# Reading a nanobody interface through its side-chain swaps

The target is a DUF1987 domain-containing protein from a Leptospiraceae bacterium, possibly a single domain of it: MNRLHIERTEYTPLVDFNRETLSLVLAGDSYPENTFEFYAPVLGYIEDLLRSDIKGTIQFQFRLNYYNSSTSKILFDLFDLLDEARTRGKAVHIDWLYDERNEVMREAGAEFIQEFPNLQLRLSTFEKDDPAS

The starting binder is a nanobody (VHH) of 120 residues: QVQLQESGGGLVQAGGSLRLSCAASGSTSGIYYIGWYRQAPGKEREQVAGIYSISITDYADSVKGRFTISRDNDTVYLQMNSLKPEDTAVYYCAAKVFLGNSFLRTSEYWGQGTQVTVSS

Modelled complex:
């Protein structure tokens, strides 16, 4: 699989997959003008990755500051895909990272933990640095 | 339903070029990836090249630098240069599609194939 890299914009997050570290990062803000157009190739790439023969654990990092309701539906779909992949035996680790002052993102992460208990999603804080870029 | 039509195959001498086309029709809005695959007699089908709707491309090592994939709307092209006898195969295009407005259901649709024969 080639590297996936979509630069962050005002309306769309950074999307980056690093093949050497097996790290997939969504970072920034998400309220795209056309949610399906932006996310279809992203989720398609992720699904292909989850069905690939890549050995090792794929690390998912969500570092979102804000997202709208249409992105929320994308995230539920994505977590459903991750949950199904773990059921198939794919090794994935999932981190939800939020600014400690951002109660909305902390609560969003807590909601995903409740909705997807078998994912073992981990919730933690970060400073407003972007170490994965 | 998605229907795929390949064209552009044929007979060419080694070192020559061919351009394959894959035209998608039907319910194409959910297509996120179109790929070219090939199968030689007695061998397993293998990926040759592919393109995501965000223009991320992927190539098999055996064709890097010789083949170029490109997309114009719902038509995907495979430019094959410096062809070798080892490239002789039936070439198929396939589309990966999200069904409906959900990312939870996908399907694959395959074309009928087009023969590429490279003579020495």
């Amino acid at each position: 699989m080639n590297r996936l890299h979509i630069e962050r914009t005002e309306y769309t997050p950074l999307v980056d997959f690093n093949r050497e570290t097996l790290s997939l990062v969504l970072a920034g803000d998400s309220y795209p003008e056309n949610t399906f157009e932006f996310y279809a190739p992203v989720l398609g790439y992720i699904e292909d990755l989850l069905r690939s023969d890549i050995k090792g654990t794929i690390q998912f990092q969500f570092r979102l500051n804000y997202y709208n309701s249409s992105t929320s539906k994308i995230l539920f779909d994505l977590f459903d895909l991750l949950d199904e992949a773990r059921t198939r035996g794919k090794a994935v680790h999932i981190d939800w990272l939020y600014d400690e002052r951002n109660e909305v993102m902390r609560e969003a992460g807590a909601e995903f933990i409740q909705e997807f208990p078998n994912l073992q999603l981990r919730l933690s804080t970060f400073e407003k640095d972007d170490p994965a870029s | 339903q998605v229907q795929l039509q390949e064209s552009g195959g044929g007979l060419v001498q080694a070192g020559g070029s061919l351009r394959l086309s894959c035209a998608a029709s039907g319910s194409t809005s959910g297509i996120y990836y179109i790929g070219w695959y090939r199968q030689a007699p007695g061998k397993e089908r293998e990926q040759v090249a592919g393109i995501y709707s965000i223009s991320i491309t992927d190539y098999a090592d055996s064709v890097k630098g010789r083949f170029t994939i490109s997309r114009d709307n719902d038509t995907v092209y495979l430019q094959m240069n410096s062809l070798k006898p080892e490239d002789t195969a039936v070439y198929y295009c396939a589309a990966k599609v999200f069904l409906g407005n959900s990312f939870l259901r996908t399907s694959e649709y395959w074309g009928q194939g087009t023969q590429v024969t490279v003579s020495s």

The site is largely helical. It runs from the target's Phe36 through Ala40, Pro41, Gly44, Tyr45, Glu47 and Asp48 to Arg51, and takes in further helical residues from Ile74 to Glu84. Leu4 and Ile6 lie in strand, just past the N-terminal loop of Met1, Asn2 and Arg3.

Every structure and every effect on binding described here comes from computation, not experiment. Residues are numbered sequentially along each chain, without an antibody numbering scheme. Each variant carries swaps in the binder and is compared with the parent sequence, the best design up to that point.

## 1. Tyr52 to Leu

Once Tyr52 in CDR2 becomes Leu, the predicted interaction weakens sharply. The tyrosine lies against the target's Tyr45 and hydrogen-bonds to its Asp48. Leucine has neither a ring nor a hydroxyl, which may explain the loss, but the variant cannot be placed reliably on the target. The parent sequence stays.

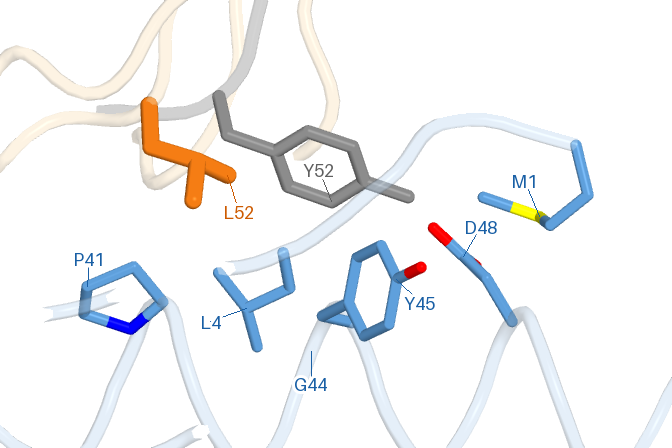
Tyr52 to Leu, with the old side chain gray, the new one orange and target residues, including Tyr45 and Asp48, blue. Only one of the repeated predictions is pictured each time, with dashes for its possible hydrogen bonds; the text follows the consensus of the predictions, so the two can differ.

## 2. Thr106 to Pro

As a result of swapping Thr106 in CDR3 for Pro, predicted affinity is neither gained nor lost. Neither residue makes lasting contact with the target. Hydrogen bonds from the binder's Tyr32 to Asp48 and from its Phe103 backbone to Asp77 disappear without evident cost. The swap is not kept.

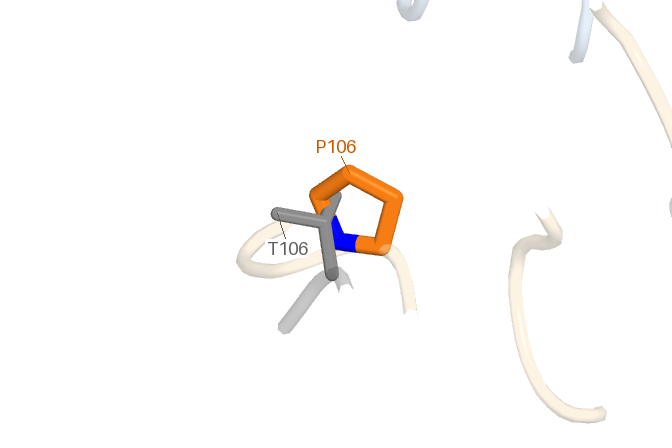
Thr106 to Pro, with no target residue near enough to draw.

## 3. Gly30 to Asn and Thr57 to Asn

Given Gly30 to Asn in CDR1 and Thr57 to Asn in CDR2, predicted binding rises. Position 30 only grazes the target's Phe36, before and after. Position 57 gives up a backbone hydrogen bond to the target's Asn2 and just brushes Arg3.

Nearby, the binder's Tyr52 settles against Pro41 and Gly44, and Ser53 against Pro41, while Ile54 leaves Ile6 and Pro41. A reseating of CDR2 may underlie the gain, though neither swap can be credited alone. Both enter the parent sequence.

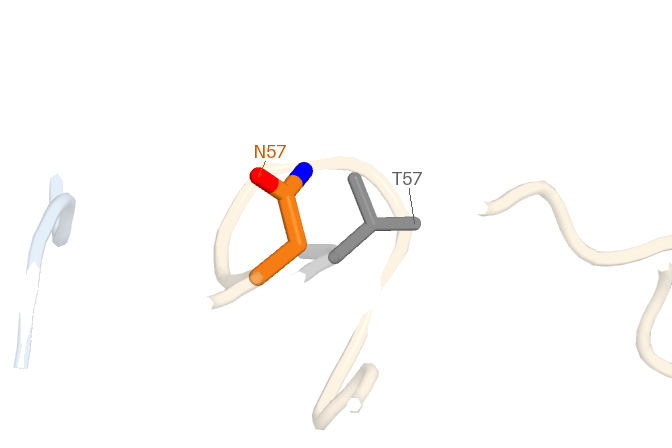
Thr57 to Asn, with no target residue close enough to show.

## 4. Arg105 to Lys and Thr106 to Pro

The variant with Arg105 to Lys and Thr106 to Pro, both in CDR3, is likely to bind far less avidly than the parent sequence. Neither position engages the target steadily in either design. The binder's Tyr52, however, loses its packing on Pro41, Gly44 and Asp48, suggesting an indirect disturbance that the local contacts do not explain. Both swaps are dropped.

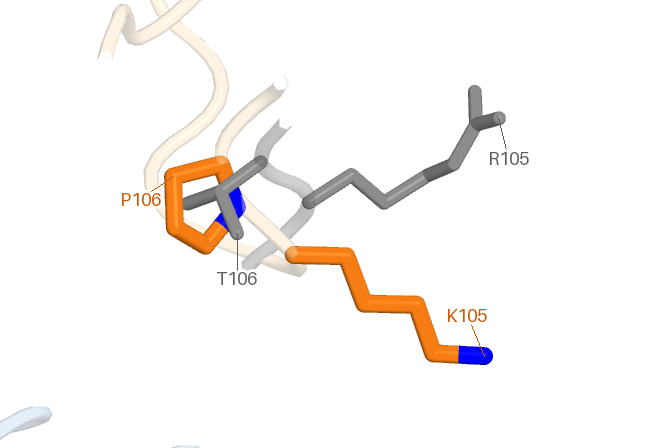
Arg105 to Lys and Thr106 to Pro, with no target residue in drawing range.

## 5. Ser53 to Gly and Ser107 to Ala

The predicted effect on affinity of Ser53 to Gly in CDR2, with Ser107 to Ala in CDR3, is beneficial. Ser53 rests on the target's Pro41, which glycine scarcely reaches, and position 107 has no stable contact either way. The binder's Tyr52 also leaves Pro41. Glycine might let the loop relax, but the contacts do not account for the gain. Both swaps are carried forward.

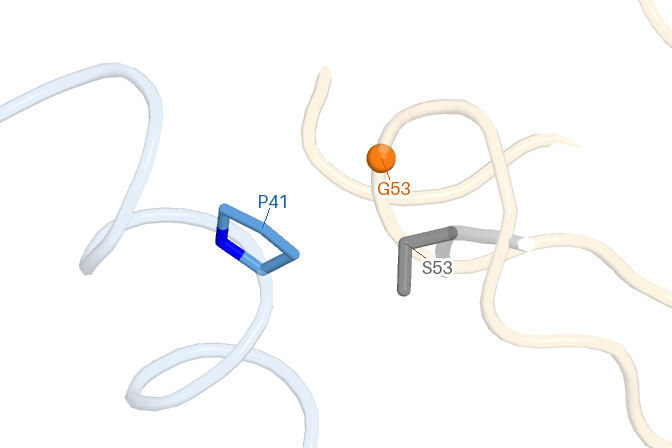
Ser53 to Gly beside the target's Pro41.

## 6. Thr106 to Pro

In predicted binding, the Thr106 to Pro variant is improved. Where threonine has no steady partner, proline packs against the target's Glu47. The binder's Phe103 gains Leu81 while leaving Ala40 and Ile74, Leu104 reaches Glu84, and Tyr32 packs on Asp48.

Proline restricts the backbone and may hold CDR3 in a shape that suits these helices. The same swap is neutral in variant 2, so its value appears to depend on the surrounding sequence. Pro106 joins the parent sequence.

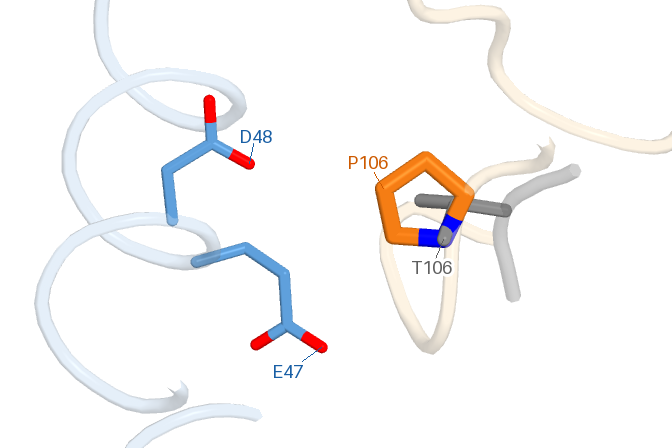
Thr106 to Pro beside the target's Glu47 and Asp48.

## 7. Tyr32 to Val

Once Tyr32 in CDR1 is replaced by Val, the modelled interaction weakens greatly. Tyrosine lies over the target's Gly44 and Asp48 and hydrogen-bonds to the latter, whereas valine packs only on Ala40. The binder's Lys96 also loses its packing on Asp48. A glycine leaves a shallow spot on a helix, which a flat ring probably covers better than a short, branched side chain. Tyr32 is retained.

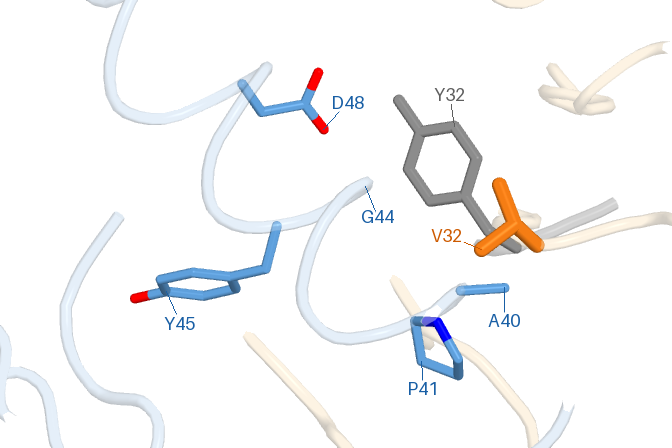
Tyr32 to Val with the target's Ala40, Gly44 and Asp48.

## 8. Asn57 to Thr and Arg105 to Lys

With Asn57 to Thr in CDR2 and Arg105 to Lys in CDR3, predicted affinity is essentially unchanged. Position 57 goes from no steady contact to a glancing one with the target's Arg3. Lysine preserves Arg105's packing on the target's Arg51 and its backbone hydrogen bond to Glu47. It loses the salt bridge to Glu84 but also eases the close approach of like charges at Arg51, and these effects may cancel. The parent sequence stands.

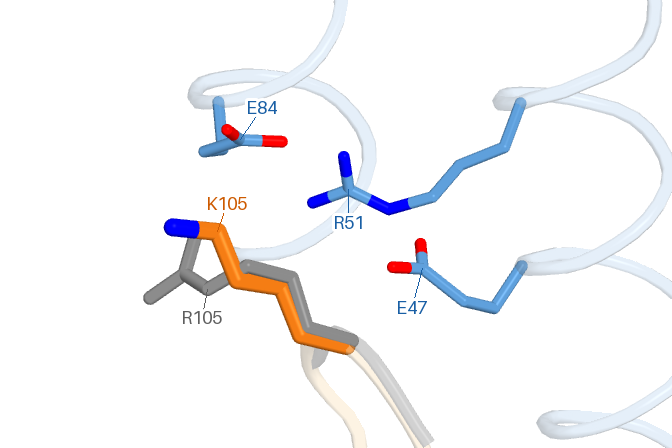
Arg105 to Lys among the target's Glu47, Arg51 and Glu84.

## 9. Tyr59 to Trp and Leu104 to Asn

Given Tyr59 to Trp in CDR2 and Leu104 to Asn in CDR3, computed binding drops. Position 59 keeps its backbone hydrogen bond to the target's Asn2. Leu104 packs on Leu81 and Glu84, while asparagine stays on Leu81 and hydrogen-bonds to Arg51 and Glu84.

The binder's Arg105 loses its hold on those same charged residues, so the new bonds may merely displace existing interactions. The tryptophan could also contribute, and neither swap is kept.

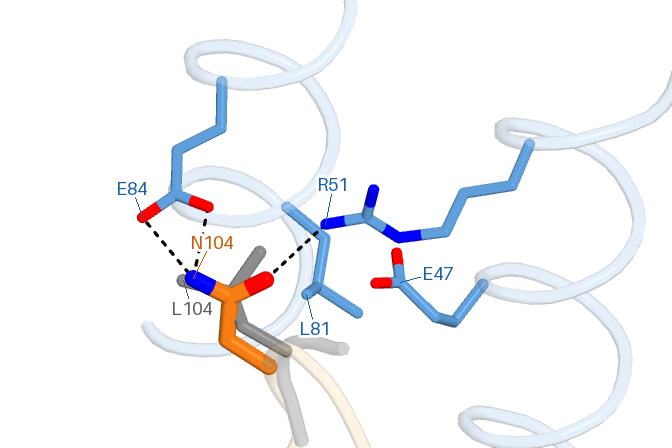
Leu104 to Asn near the target's Arg51, Leu81 and Glu84.

## 10. Asp58 to Val and Phe98 to Ser

The variant combining Asp58 to Val in CDR2 with Phe98 to Ser in CDR3 is likely to bind much less avidly than the parent sequence. Asp58 packs on the target's Met1 and hydrogen-bonds to Asn2, including its backbone. Valine rests on Asn2 and Tyr45 without those bonds. Phe98 covers Ala40 and Gly44, whereas serine meets Phe36 instead.

The binder's Tyr32 also comes away from Asp48. Losing either the polar anchor or the aromatic cover could be responsible, and both swaps are discarded.

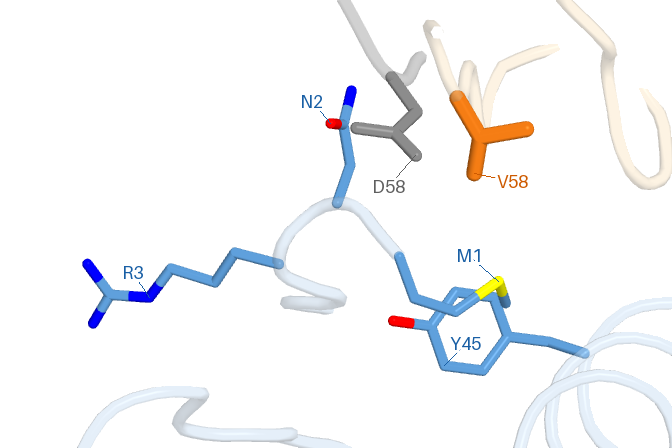
Asp58 to Val near the target's Met1, Asn2 and Tyr45.

## 11. Asn30 to Gln

No effect on affinity is expected from Asn30 to Gln in CDR1. Both amides only skim the target's Phe36, so an extra methylene group seems to matter little at this edge of the interface. Asn30 remains.

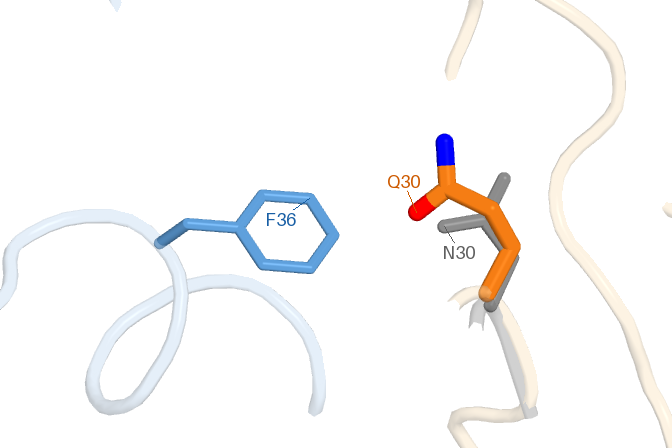
Asn30 to Gln near the target's Phe36.

## 12. Tyr52 to Arg and Gly53 to Leu

In predicted binding, the variant with Tyr52 to Arg and Gly53 to Leu is severely impaired. In the parent sequence, Tyr52 spans the target's Gly44, Tyr45 and Asp48, and Gly53 grazes Pro41. Arginine could in principle pair with Asp48, but no dependable complex emerges. The missing ring, added bulk at position 53, or both may be at fault. Neither CDR2 swap is adopted.

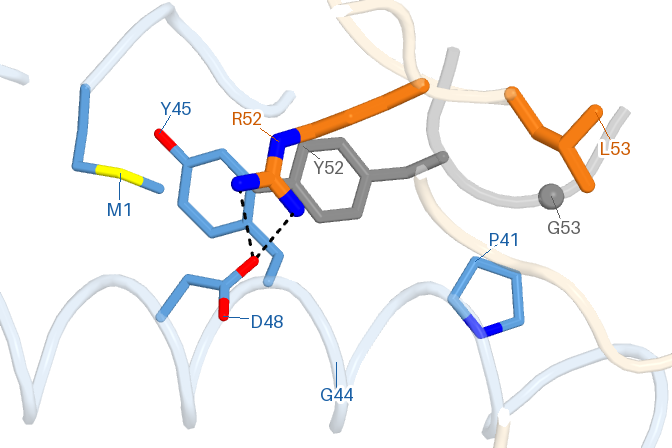
Tyr52 to Arg and Gly53 to Leu near the target's Pro41, Gly44, Tyr45 and Asp48.

## 13. Tyr32 to Gln

Once Gln takes the place of Tyr32, the predicted interaction weakens substantially. Glutamine can donate hydrogen bonds, yet like valine it packs on the target's Ala40 and leaves Gly44 and Asp48. The binder's Lys96 loses packing on Asp48, and Phe98 on Gly44. Polarity alone apparently cannot stand in for the ring, so the tyrosine stays.

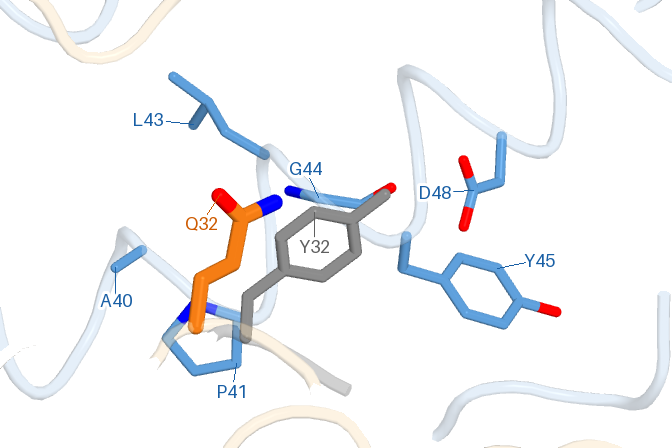
Tyr32 to Gln with the target's Ala40, Gly44 and Asp48.

## 14. Tyr52 to Asp and Tyr59 to Gln

As a result of Tyr52 to Asp and Tyr59 to Gln, both in CDR2, much predicted affinity is lost. The parent's Tyr52 bonds to the target's Asp48, and its Tyr59 backbone to Asn2, but the variant's position is too uncertain to assign contacts. Aspartate removes the ring and would bring negative charge toward Asp48, a plausible cause, although the swaps are not separated. Both are set aside.

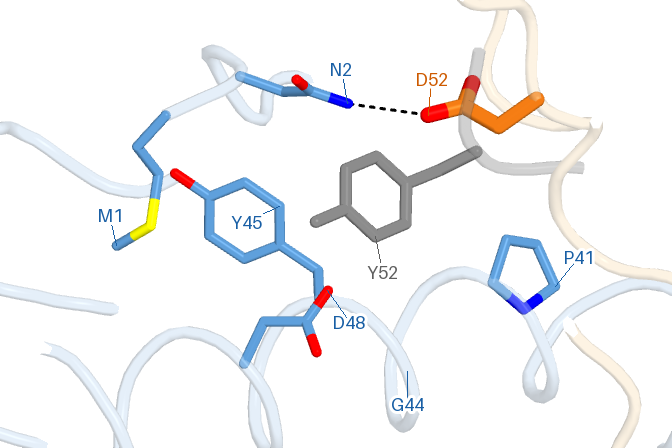
Tyr52 to Asp near the target's Gly44, Tyr45 and Asp48.

## 15. Asn30 to Tyr and Tyr52 to Ile

Given Asn30 to Tyr and Tyr52 to Ile, modelled binding drops steeply. Position 30 loses its faint contact with the target's Phe36. Isoleucine packs on Pro41 and Tyr45 but lacks Tyr52's contacts with Gly44 and Asp48, and the binder's Tyr32 lets go of Asp48 too. In light of variant 1, position 52 is the likelier cause. The parent sequence is unchanged.

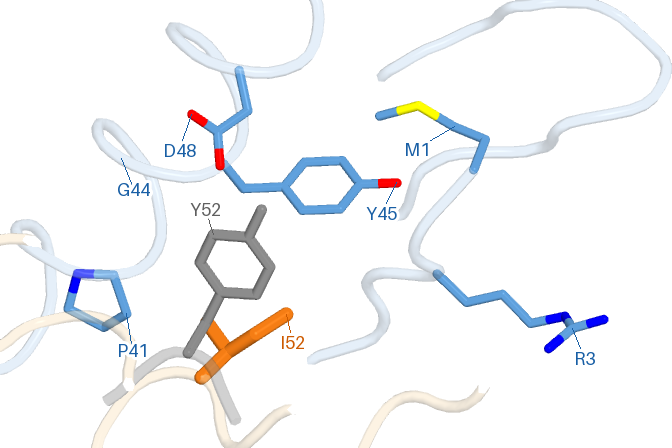
Tyr52 to Ile near the target's Pro41, Gly44, Tyr45 and Asp48.

## 16. Lys96 to Leu and Phe103 to Tyr

The variant with Lys96 to Leu and Phe103 to Tyr, both in CDR3, is likely to bind far less avidly than the parent sequence. Lys96 forms a salt bridge with the target's Asp48, which the uncharged leucine hardly reaches. Tyr103 keeps the phenylalanine's packing on Leu43, Asp77 and Leu81 but loses Phe36. The broken ion pair is a reasonable suspect, though a hydroxyl in a mostly nonpolar patch may also cost something. Neither swap is retained.

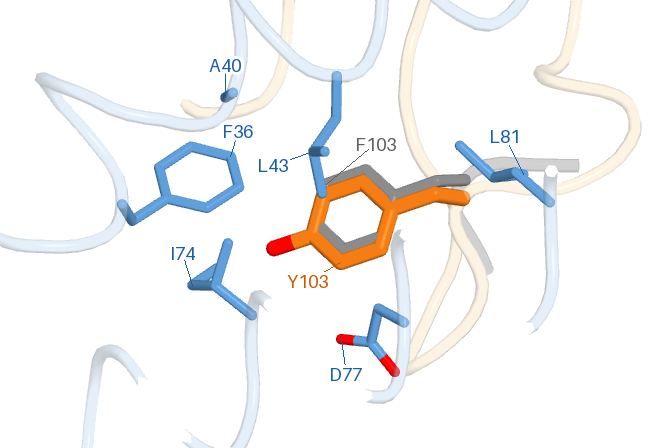
Phe103 to Tyr among the target's Phe36, Leu43, Asp77 and Leu81.

## 17. Tyr32 to Phe and Pro106 to Val

The expected effect on affinity of Tyr32 to Phe, together with Pro106 to Val, is detrimental. Phenylalanine still covers the target's Gly44 and adds Ala40, but without a hydroxyl it cannot bond to Asp48. Valine loses the proline's packing on Glu47. The decline is milder than with Val32 or Gln32, consistent with the ring doing part of the work, though either swap could cause it. Both are rejected.

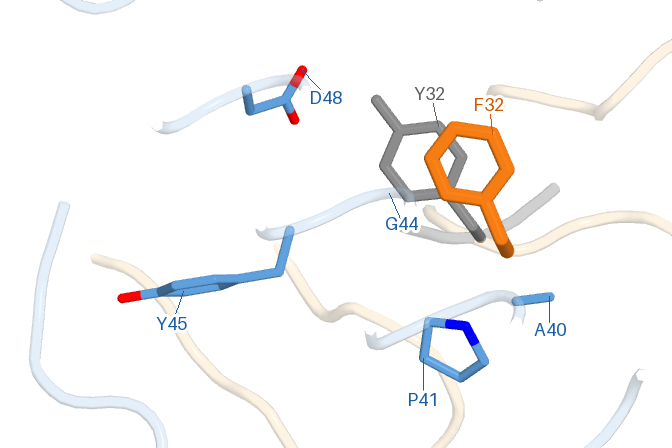
Tyr32 to Phe with the target's Ala40, Gly44 and Asp48.

## 18. Tyr52 to His

In predicted binding, the Tyr52 to His variant is strongly impaired. Histidine keeps the hydrogen bond to the target's Asp48 and the contact with Tyr45, but no longer packs on Gly44 or Asp48. The bond alone is therefore probably insufficient, and tyrosine's larger ring and longer reach seem to matter as well. Tyr52 stays.

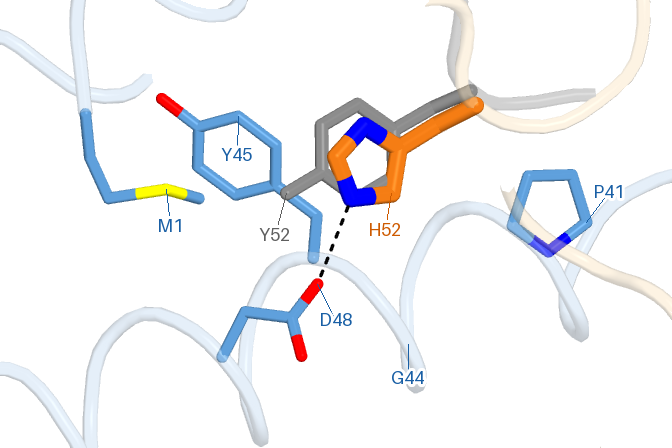
Tyr52 to His near the target's Gly44, Tyr45 and Asp48.

## The resulting design

The best design is variant 6, which carries Gly30 to Asn, Ser53 to Gly, Thr57 to Asn, Thr106 to Pro and Ser107 to Ala. It has a confidently modelled interface and is predicted to bind far better than the starting nanobody.

Its sequence is: QVQLQESGGGLVQAGGSLRLSCAASGSTSNIYYIGWYRQAPGKEREQVAGIYGISINDYADSVKGRFTISRDNDTVYLQMNSLKPEDTAVYYCAAKVFLGNSFLRPAEYWGQGTQVTVSS

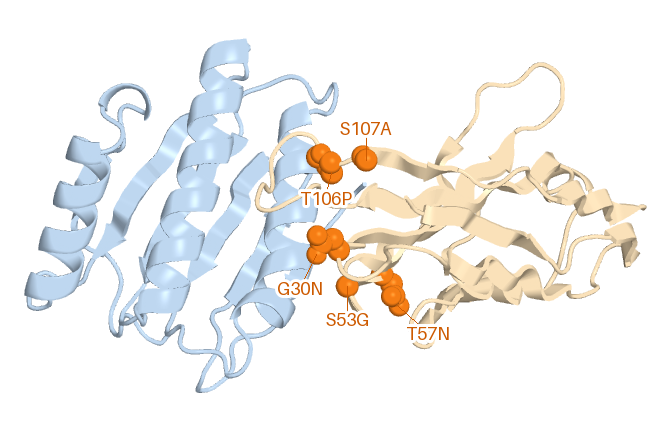
The whole final complex, with the target pale blue, the binder pale orange and side chains that differ from the start as orange spheres.

## What this target wants from a binder

The predictions favor a binder organized around the target's Gly44 and Asp48. Tyrosines at binder positions 32 and 52 lay rings over the helix and hydrogen-bond to the aspartate, while Lys96 supplies the opposite charge. Every variant replacing either tyrosine is predicted to bind less well.

On the flanks, the models favor keeping Phe98 over Ala40 and Gly44, Phe103 and Leu104 against the patch around Leu81, and Asp58 bonded to Asn2. Support for these residues and for Lys96 comes from paired swaps, so their individual weights are uncertain. Pro106 against Glu47 is favored in the final sequence context. Position 30 accepts either amide, and position 105 appears to accept Arg or Lys there.

The predictions argue against smaller, aliphatic or charged replacements for the central tyrosines, against removing the positive charge beside Asp48, and against trading established packing for hydrogen bonds alone.